# Side-chain swaps in a nanobody against a NifU domain protein

This largely helical site mixes nonpolar side chains with charged ones, so a binder must cover the former without leaving the latter buried and unpaired. The target is the NIF system FeS cluster assembly NifU C-terminal domain-containing protein from Porphyromonas.

Target: MSLSFDAVQAVLEQQVNPALASHGGGVKLCSISPEGDIHVSFKGACAACPSMRDTLDELVEATLRGAFPDEEFRLIAVSGIDDDLINQAKALLRERQEARKAQQK

Starting nanobody: QWQLVESGGGLVQAGGSLRLSCTASGFTVEEHSTGWYRQTAGNEREWVAFIHRSGSTYYADSVKGRFTISRDNAKNTVYLQMNSLKPEDTAVYYCAALDREEGPKFHWGQGTPVTVSS

In silico complex, binder last:
Amino acid sequence: MSLSFDAVQAVLEQQVNPALASHGGGVKLCSISPEGDIHVSFKGACAACPSMRDTLDELVEATLRGAFPDEEFRLIAVSGIDDDLINQAKALLRERQEARKAQQK
Amino acid sequence: QWQLVESGGGLVQAGGSLRLSCTASGFTVEEHSTGWYRQTAGNEREWVAFIHRSGSTYYADSVKGRFTISRDNAKNTVYLQMNSLKPEDTAVYYCAALDREEGPKFHWGQGTPVTVSS
């Protein structure tokens, strides 16, 4: 029986993301292949810190194994830049530009 | 052969404390990540706490600040210290270990029941 995208997403949002939010990060469900490959990407601080990646992979995997103990799957972390991090960087740059204009000599 | 045996469950009044133990054999808790899960009747198992083999710890929001996962490598044992217990913490508690040597899979204990009375 293949895993449901909605079921996996619910577990990530209800169980994993609250734990990661205290570290300034999160995980997003990207896709589930017909073969049972679950593709996720890390967001925020989790995406920016490669040294934590092994720990976070095991946390996500452990949580999914606990929720779906009879399912065969592999957890695959995809690489990429977190859209939220990019948008935050753009917003910070705009704020600094506006502050400089307001304080021009 | 990997085995996990939970102990320390029981009946406790709301606001009380319990410490659960999970003794491992066939592997070391120092070298393998472990976690605690709980299950109420008619529901799927819920992750509670996780300790990575590096020593980093993580908790579900519902228990953060009240529960502490730890390990004693010399006794090959993982603990869950449960404080400020609430009736909604009533469940069968399971420890589990992540086996990455034969591919990622979990090894589960038999569970220890915890009942928190109001």

All structures and effects come from comparing computed models, not from measurements. Each candidate is built on the best design so far, called the reference, and judged against it. Numbering is sequential along each chain, and residues belong to the nanobody unless marked as the target's.

## 1. S54→G

S54 in CDR2 only grazes target T55. With glycine, predicted binding is essentially unchanged, and the reference stays. G54 makes no lasting contact, suggesting that the serine contributes little here.

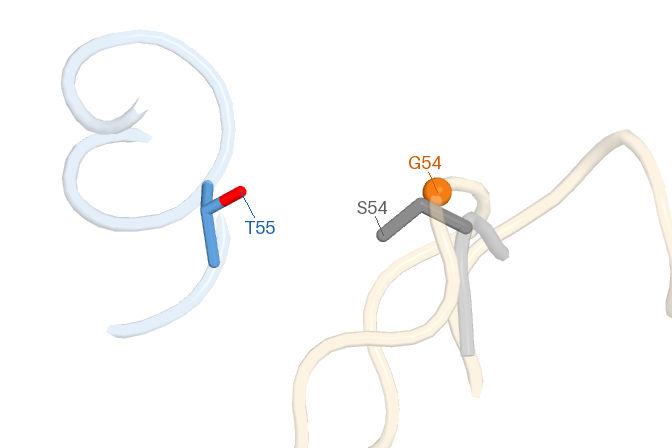
S54→G beside target T55, with the old side chain gray, the new orange and target residues blue. Each close-up shows one of several predicted models, with close polar atoms joined by dashes; a bond that most other predictions lack is treated as absent in the text.

## 2. F50→Y, Y58→M

In CDR2, F50 rests against target E58, L59 and A62, and Y58 against target H23, T55 and L59. The modelled interaction gets weaker. No reliable pose emerges, though burying a new hydroxyl or losing a ring could be responsible.

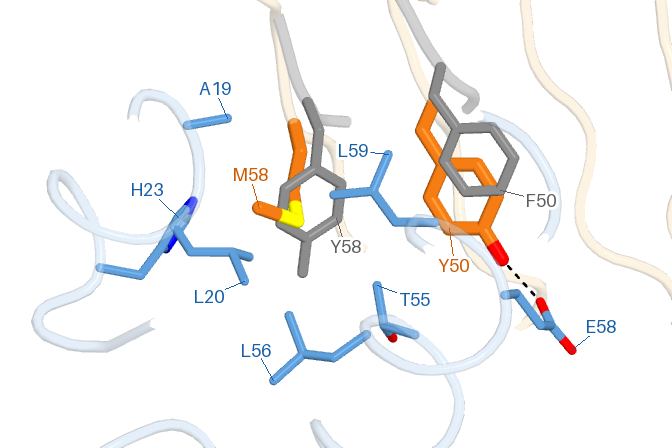
F50→Y and Y58→M near target T55, E58 and L59.

## 3. T28→P, Y58→L, P104→A

T28 in CDR1 has no regular partner, Y58 covers target H23, T55 and L59, and P104 in CDR3 forms a backbone hydrogen bond to target R65. This candidate is a poorer predicted binder. Its placement is too uncertain to show why.

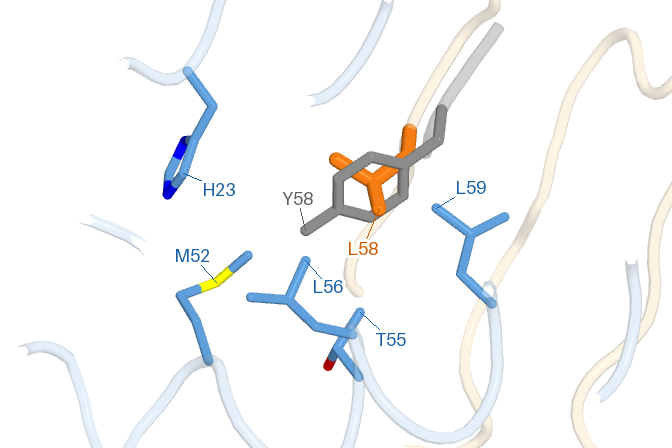
Y58→L near target H23, T55 and L59.

## 4. F106→M

F106 in CDR3 lies against target A62 and R65. The swap is predicted to stabilize the complex greatly and is carried forward.

M106 keeps both partners. In the framework, E44, R45 and W47 gain contacts with target A67, G66 and T63, respectively, while Y37 loses its hydrogen bond to target A62 and its contact with target G66. Flexible methionine may let the framework settle more closely than the rigid ring allows.

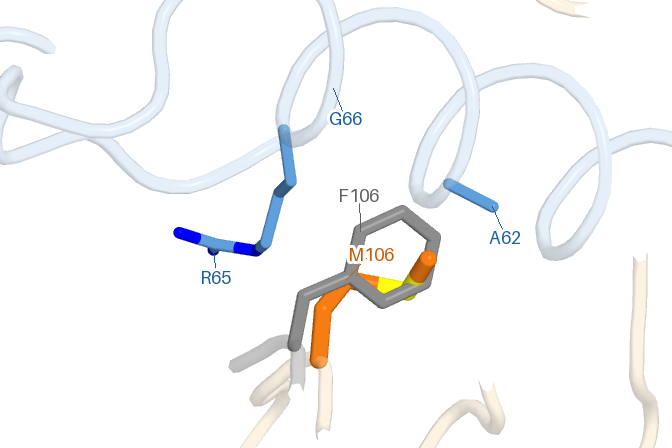
F106→M with target A62, R65 and G66.

## 5. S56→P, P104→G

S56 in CDR2 brushes target T55, and P104 now leans on target E61. The modelled interaction gets stronger, and both swaps enter the reference.

The new residues touch the target only lightly. However, hydrogen bonds form from H52 to target E58, Y58 to target T55 and the G103 backbone to target R65, while R53 loses its salt bridge to target D54. Altered loop flexibility may explain this, but neither swap is isolated.

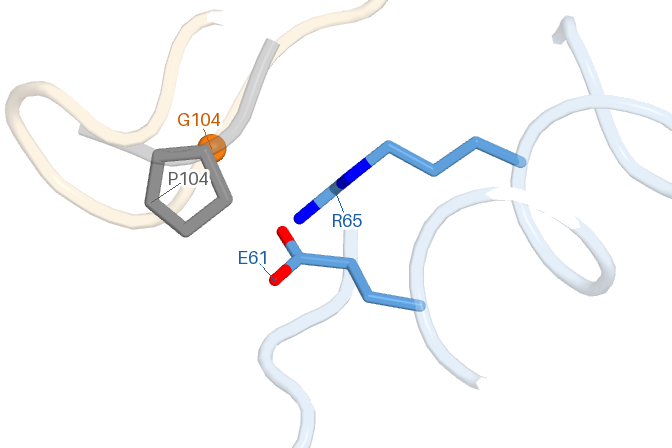
P104→G with target E61 and R65.

## 6. R53→G, Y58→M, R100→H

R53 in CDR2 forms a salt bridge with target E58, as R100 in CDR3 does with target D57, E58 and E61. Y58 hydrogen-bonds to target T55 and also covers target L56 and L59. The result is a far poorer predicted binder.

G53 disengages, M58 retains only target L59, and H100 merely rests on target E58. Lost charge pairing and reduced packing are both plausible causes.

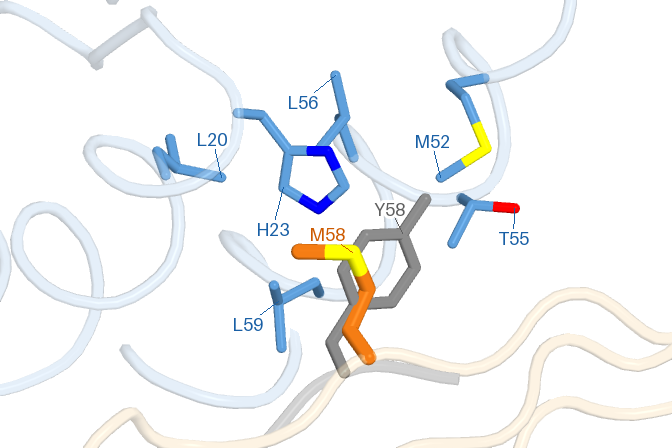
Y58→M near target T55, L56 and L59.

## 7. H32→N, T57→I, K105→S

H32 in CDR1 and T57 in CDR2 lack steady partners, and K105 in CDR3 skims target R65. Together the swaps give a better predicted binder, which becomes the reference.

Their own contacts are unchanged and do not explain the gain. Elsewhere, R53 closes against target E58 and P56 against target T55, while R100 loses its salt bridge to target E61.

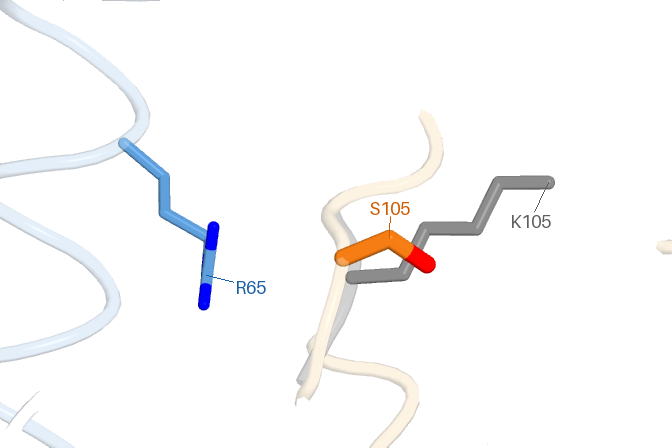
K105→S beside target R65.

## 8. Y58→H, L98→W, R100→K

Y58 spans target T55, L56 and L59, L98 in CDR3 meets target E58 and E61, and R100 pairs with target E58. Predicted binding becomes much weaker. The candidate cannot be placed reliably; tryptophan may crowd the helix, but any of the swaps could contribute.

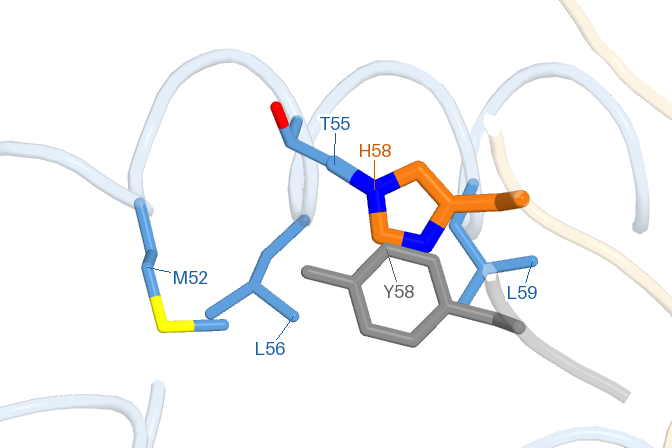
Y58→H near target T55, L56 and L59.

## 9. F50→I, Y58→H

F50 covers target E58, L59 and A62, alongside Y58 on target T55, L56 and L59. The pair of swaps is predicted to destabilize the complex severely. No dependable pose remains, perhaps because the smaller side chains cover target L59 poorly.

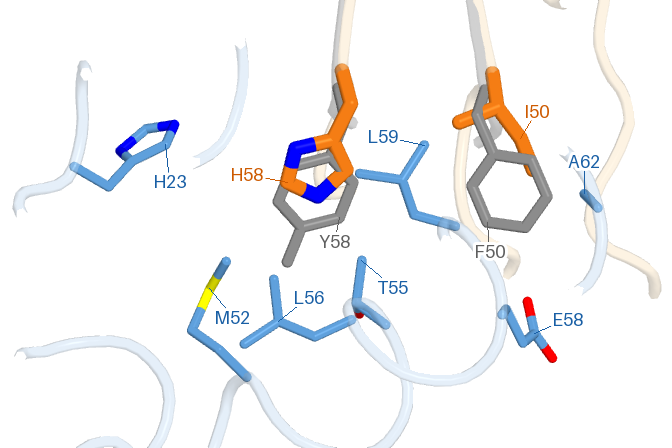
F50→I and Y58→H near target T55, L59 and A62.

## 10. S54→G, G104→A

S54 grazes target T55, and G104 makes a backbone hydrogen bond to target R65. The modelled interaction gets much weaker.

A104 keeps that bond and reaches target E61, while H52 and R53 engage target D54. However, hydrogen bonds from G103 to target R65 and Y58 to target T55 disappear. The added methyl may shift the loop, since S54→G alone is neutral, albeit in an earlier reference.

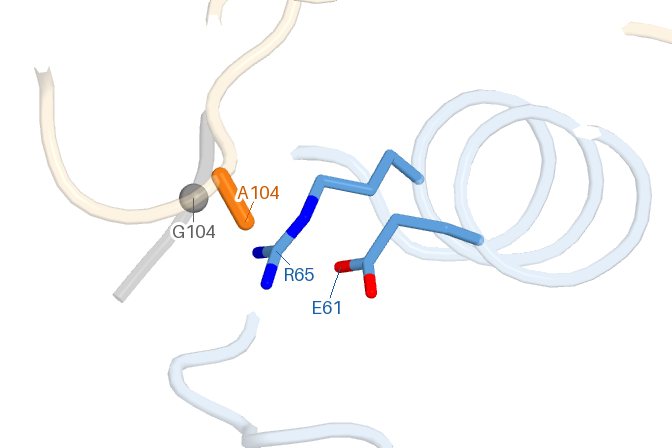
G104→A with target E61 and R65.

## 11. F50→S

The F50 ring sits over target E58, L59 and A62. This single swap yields a far poorer predicted binder. Its contacts are unresolved, but small, polar serine presumably cannot replace the ring's nonpolar surface.

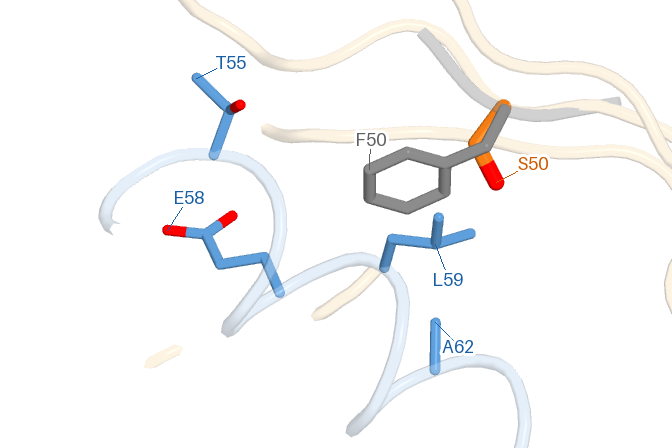
F50→S overlaid on the reference pose, with target E58, L59 and A62.

## 12. L98→E, G104→D

L98 touches target E58 and E61, and G104 bonds through its backbone to target R65. Strong destabilization of the complex is predicted. No trustworthy pose results; the new carboxylates may repel the target's glutamates, and aspartate may restrict the loop.

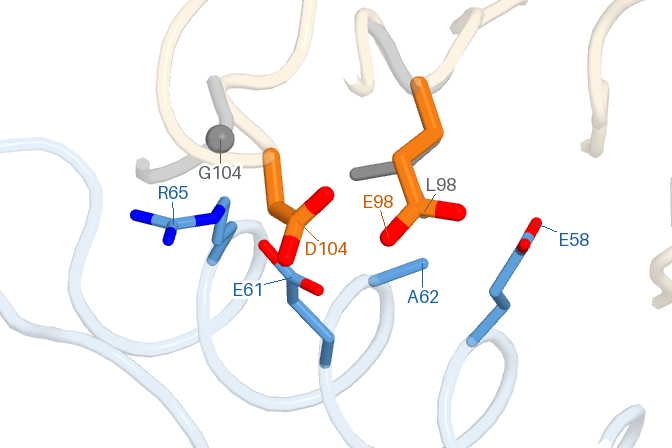
L98→E and G104→D overlaid on the reference pose, with target E58, E61 and R65.

## 13. Y58→N, Y59→R

Y58 lies across target T55, L56 and L59, whereas its neighbour Y59 hardly reaches target A19. The modelled interaction weakens.

N58 keeps only target L59, and R59 stays peripheral. New contacts from H52 and R53 to target D54 apparently do not offset the lost packing and hydrogen bond.

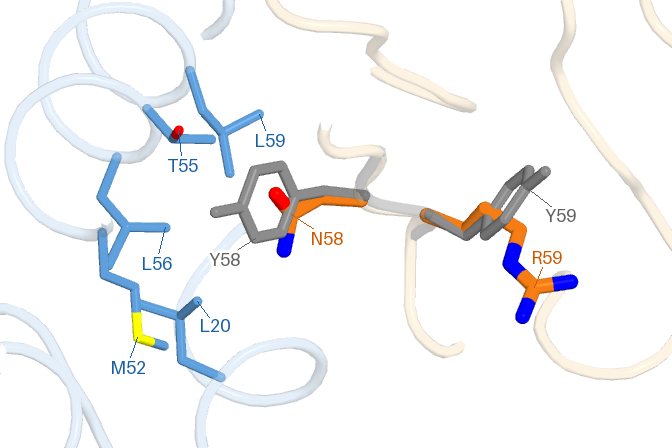
Y58→N and Y59→R with target T55, L56 and L59.

## 14. N32→H, Y58→F, G104→A

N32 has no steady partner, Y58 hydrogen-bonds to target T55, and G104 to target R65. The candidate is a poorer predicted binder.

F58 extends its packing to target H23 and M52 but lacks the bonding hydroxyl. A104 again meets target E61, and G103 again loses its bond to target R65. Broader packing seems not to compensate, though the swaps' effects cannot be separated.

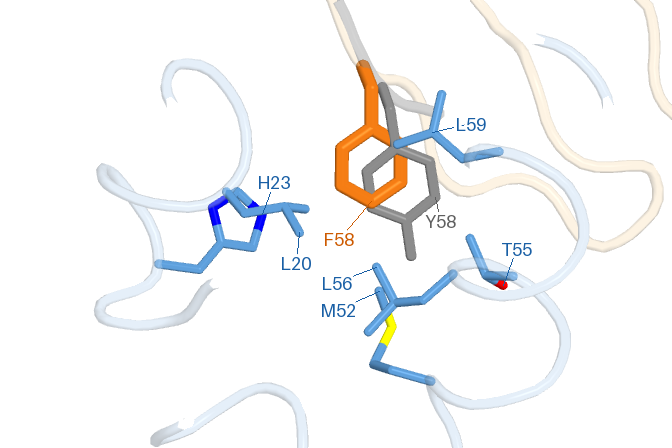
Y58→F near target H23, M52, T55 and L59.

## 15. R53→K, Y58→L, Y59→K

R53 pairs with and presses against target E58, Y58 covers target T55, L56 and L59, and Y59 brushes target A19. These swaps are predicted to destabilize the complex.

K53 keeps the salt bridge without the packing, L58 reaches only target L59, and K59 remains marginal. F50 also loses target A62, so reduced surface contact is a likely cause.

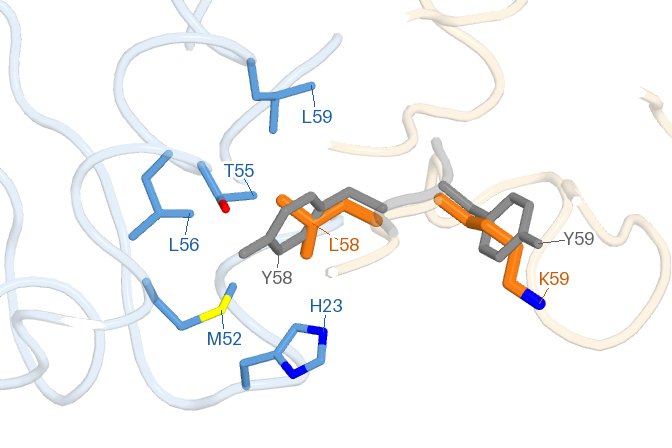
Y58→L and Y59→K with target T55, L56 and L59.

## 16. F50→L, R53→Q, L98→V

F50, R53 and L98 all surround target E58, with R53 supplying a countercharge. Predicted binding is far weaker. The pose is uncertain, but smaller side chains and a lost charge probably leave this helix poorly matched.

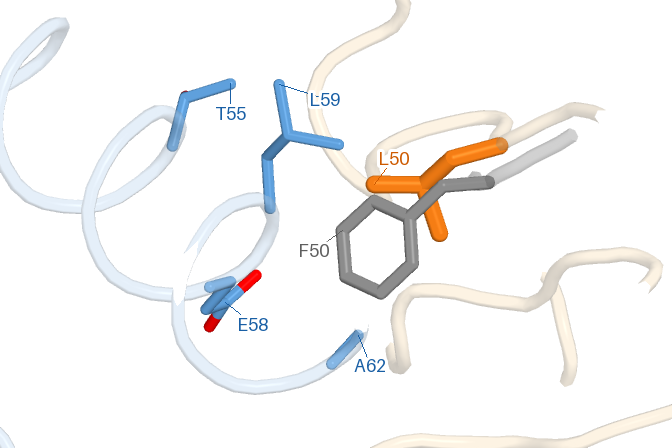
F50→L near target E58, L59 and A62.

## The resulting interface

Candidate 7 is the best overall, combining H32→N, S56→P, T57→I, P104→G, K105→S and F106→M. It is a far better predicted binder than the start, with an interface modelled at moderate confidence.

Final nanobody: QWQLVESGGGLVQAGGSLRLSCTASGFTVEENSTGWYRQTAGNEREWVAFIHRSGPIYYADSVKGRFTISRDNAKNTVYLQMNSLKPEDTAVYYCAALDREEGGSMHWGQGTPVTVSS

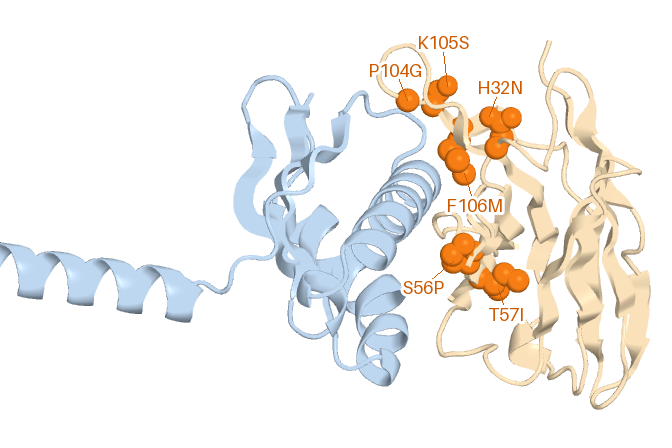
The final complex, with the target pale blue, the nanobody pale orange and changed side chains as orange spheres.

The predictions favor aromatic cover over target L59: phenylalanine at position 50 and tyrosine at 58, whose hydroxyl can bond to target T55. Around target E58, they favor keeping R53 and R100 for charge pairing and L98 for packing. Near target R65, they prefer flexible methionine to phenylalanine at 106, and glycine at 104, where the loop bonds through its backbone. Framework W47 extends the interface over target Q15, A19, L59 and T63.

The evidence is clearest at positions 50 and 106, where single swaps isolate the effect; the other preferences rest on combined swaps. The models argue against shrinking F50, removing the ring or hydroxyl of Y58, adding a side chain at 104, and placing acidic residues opposite the target's glutamates.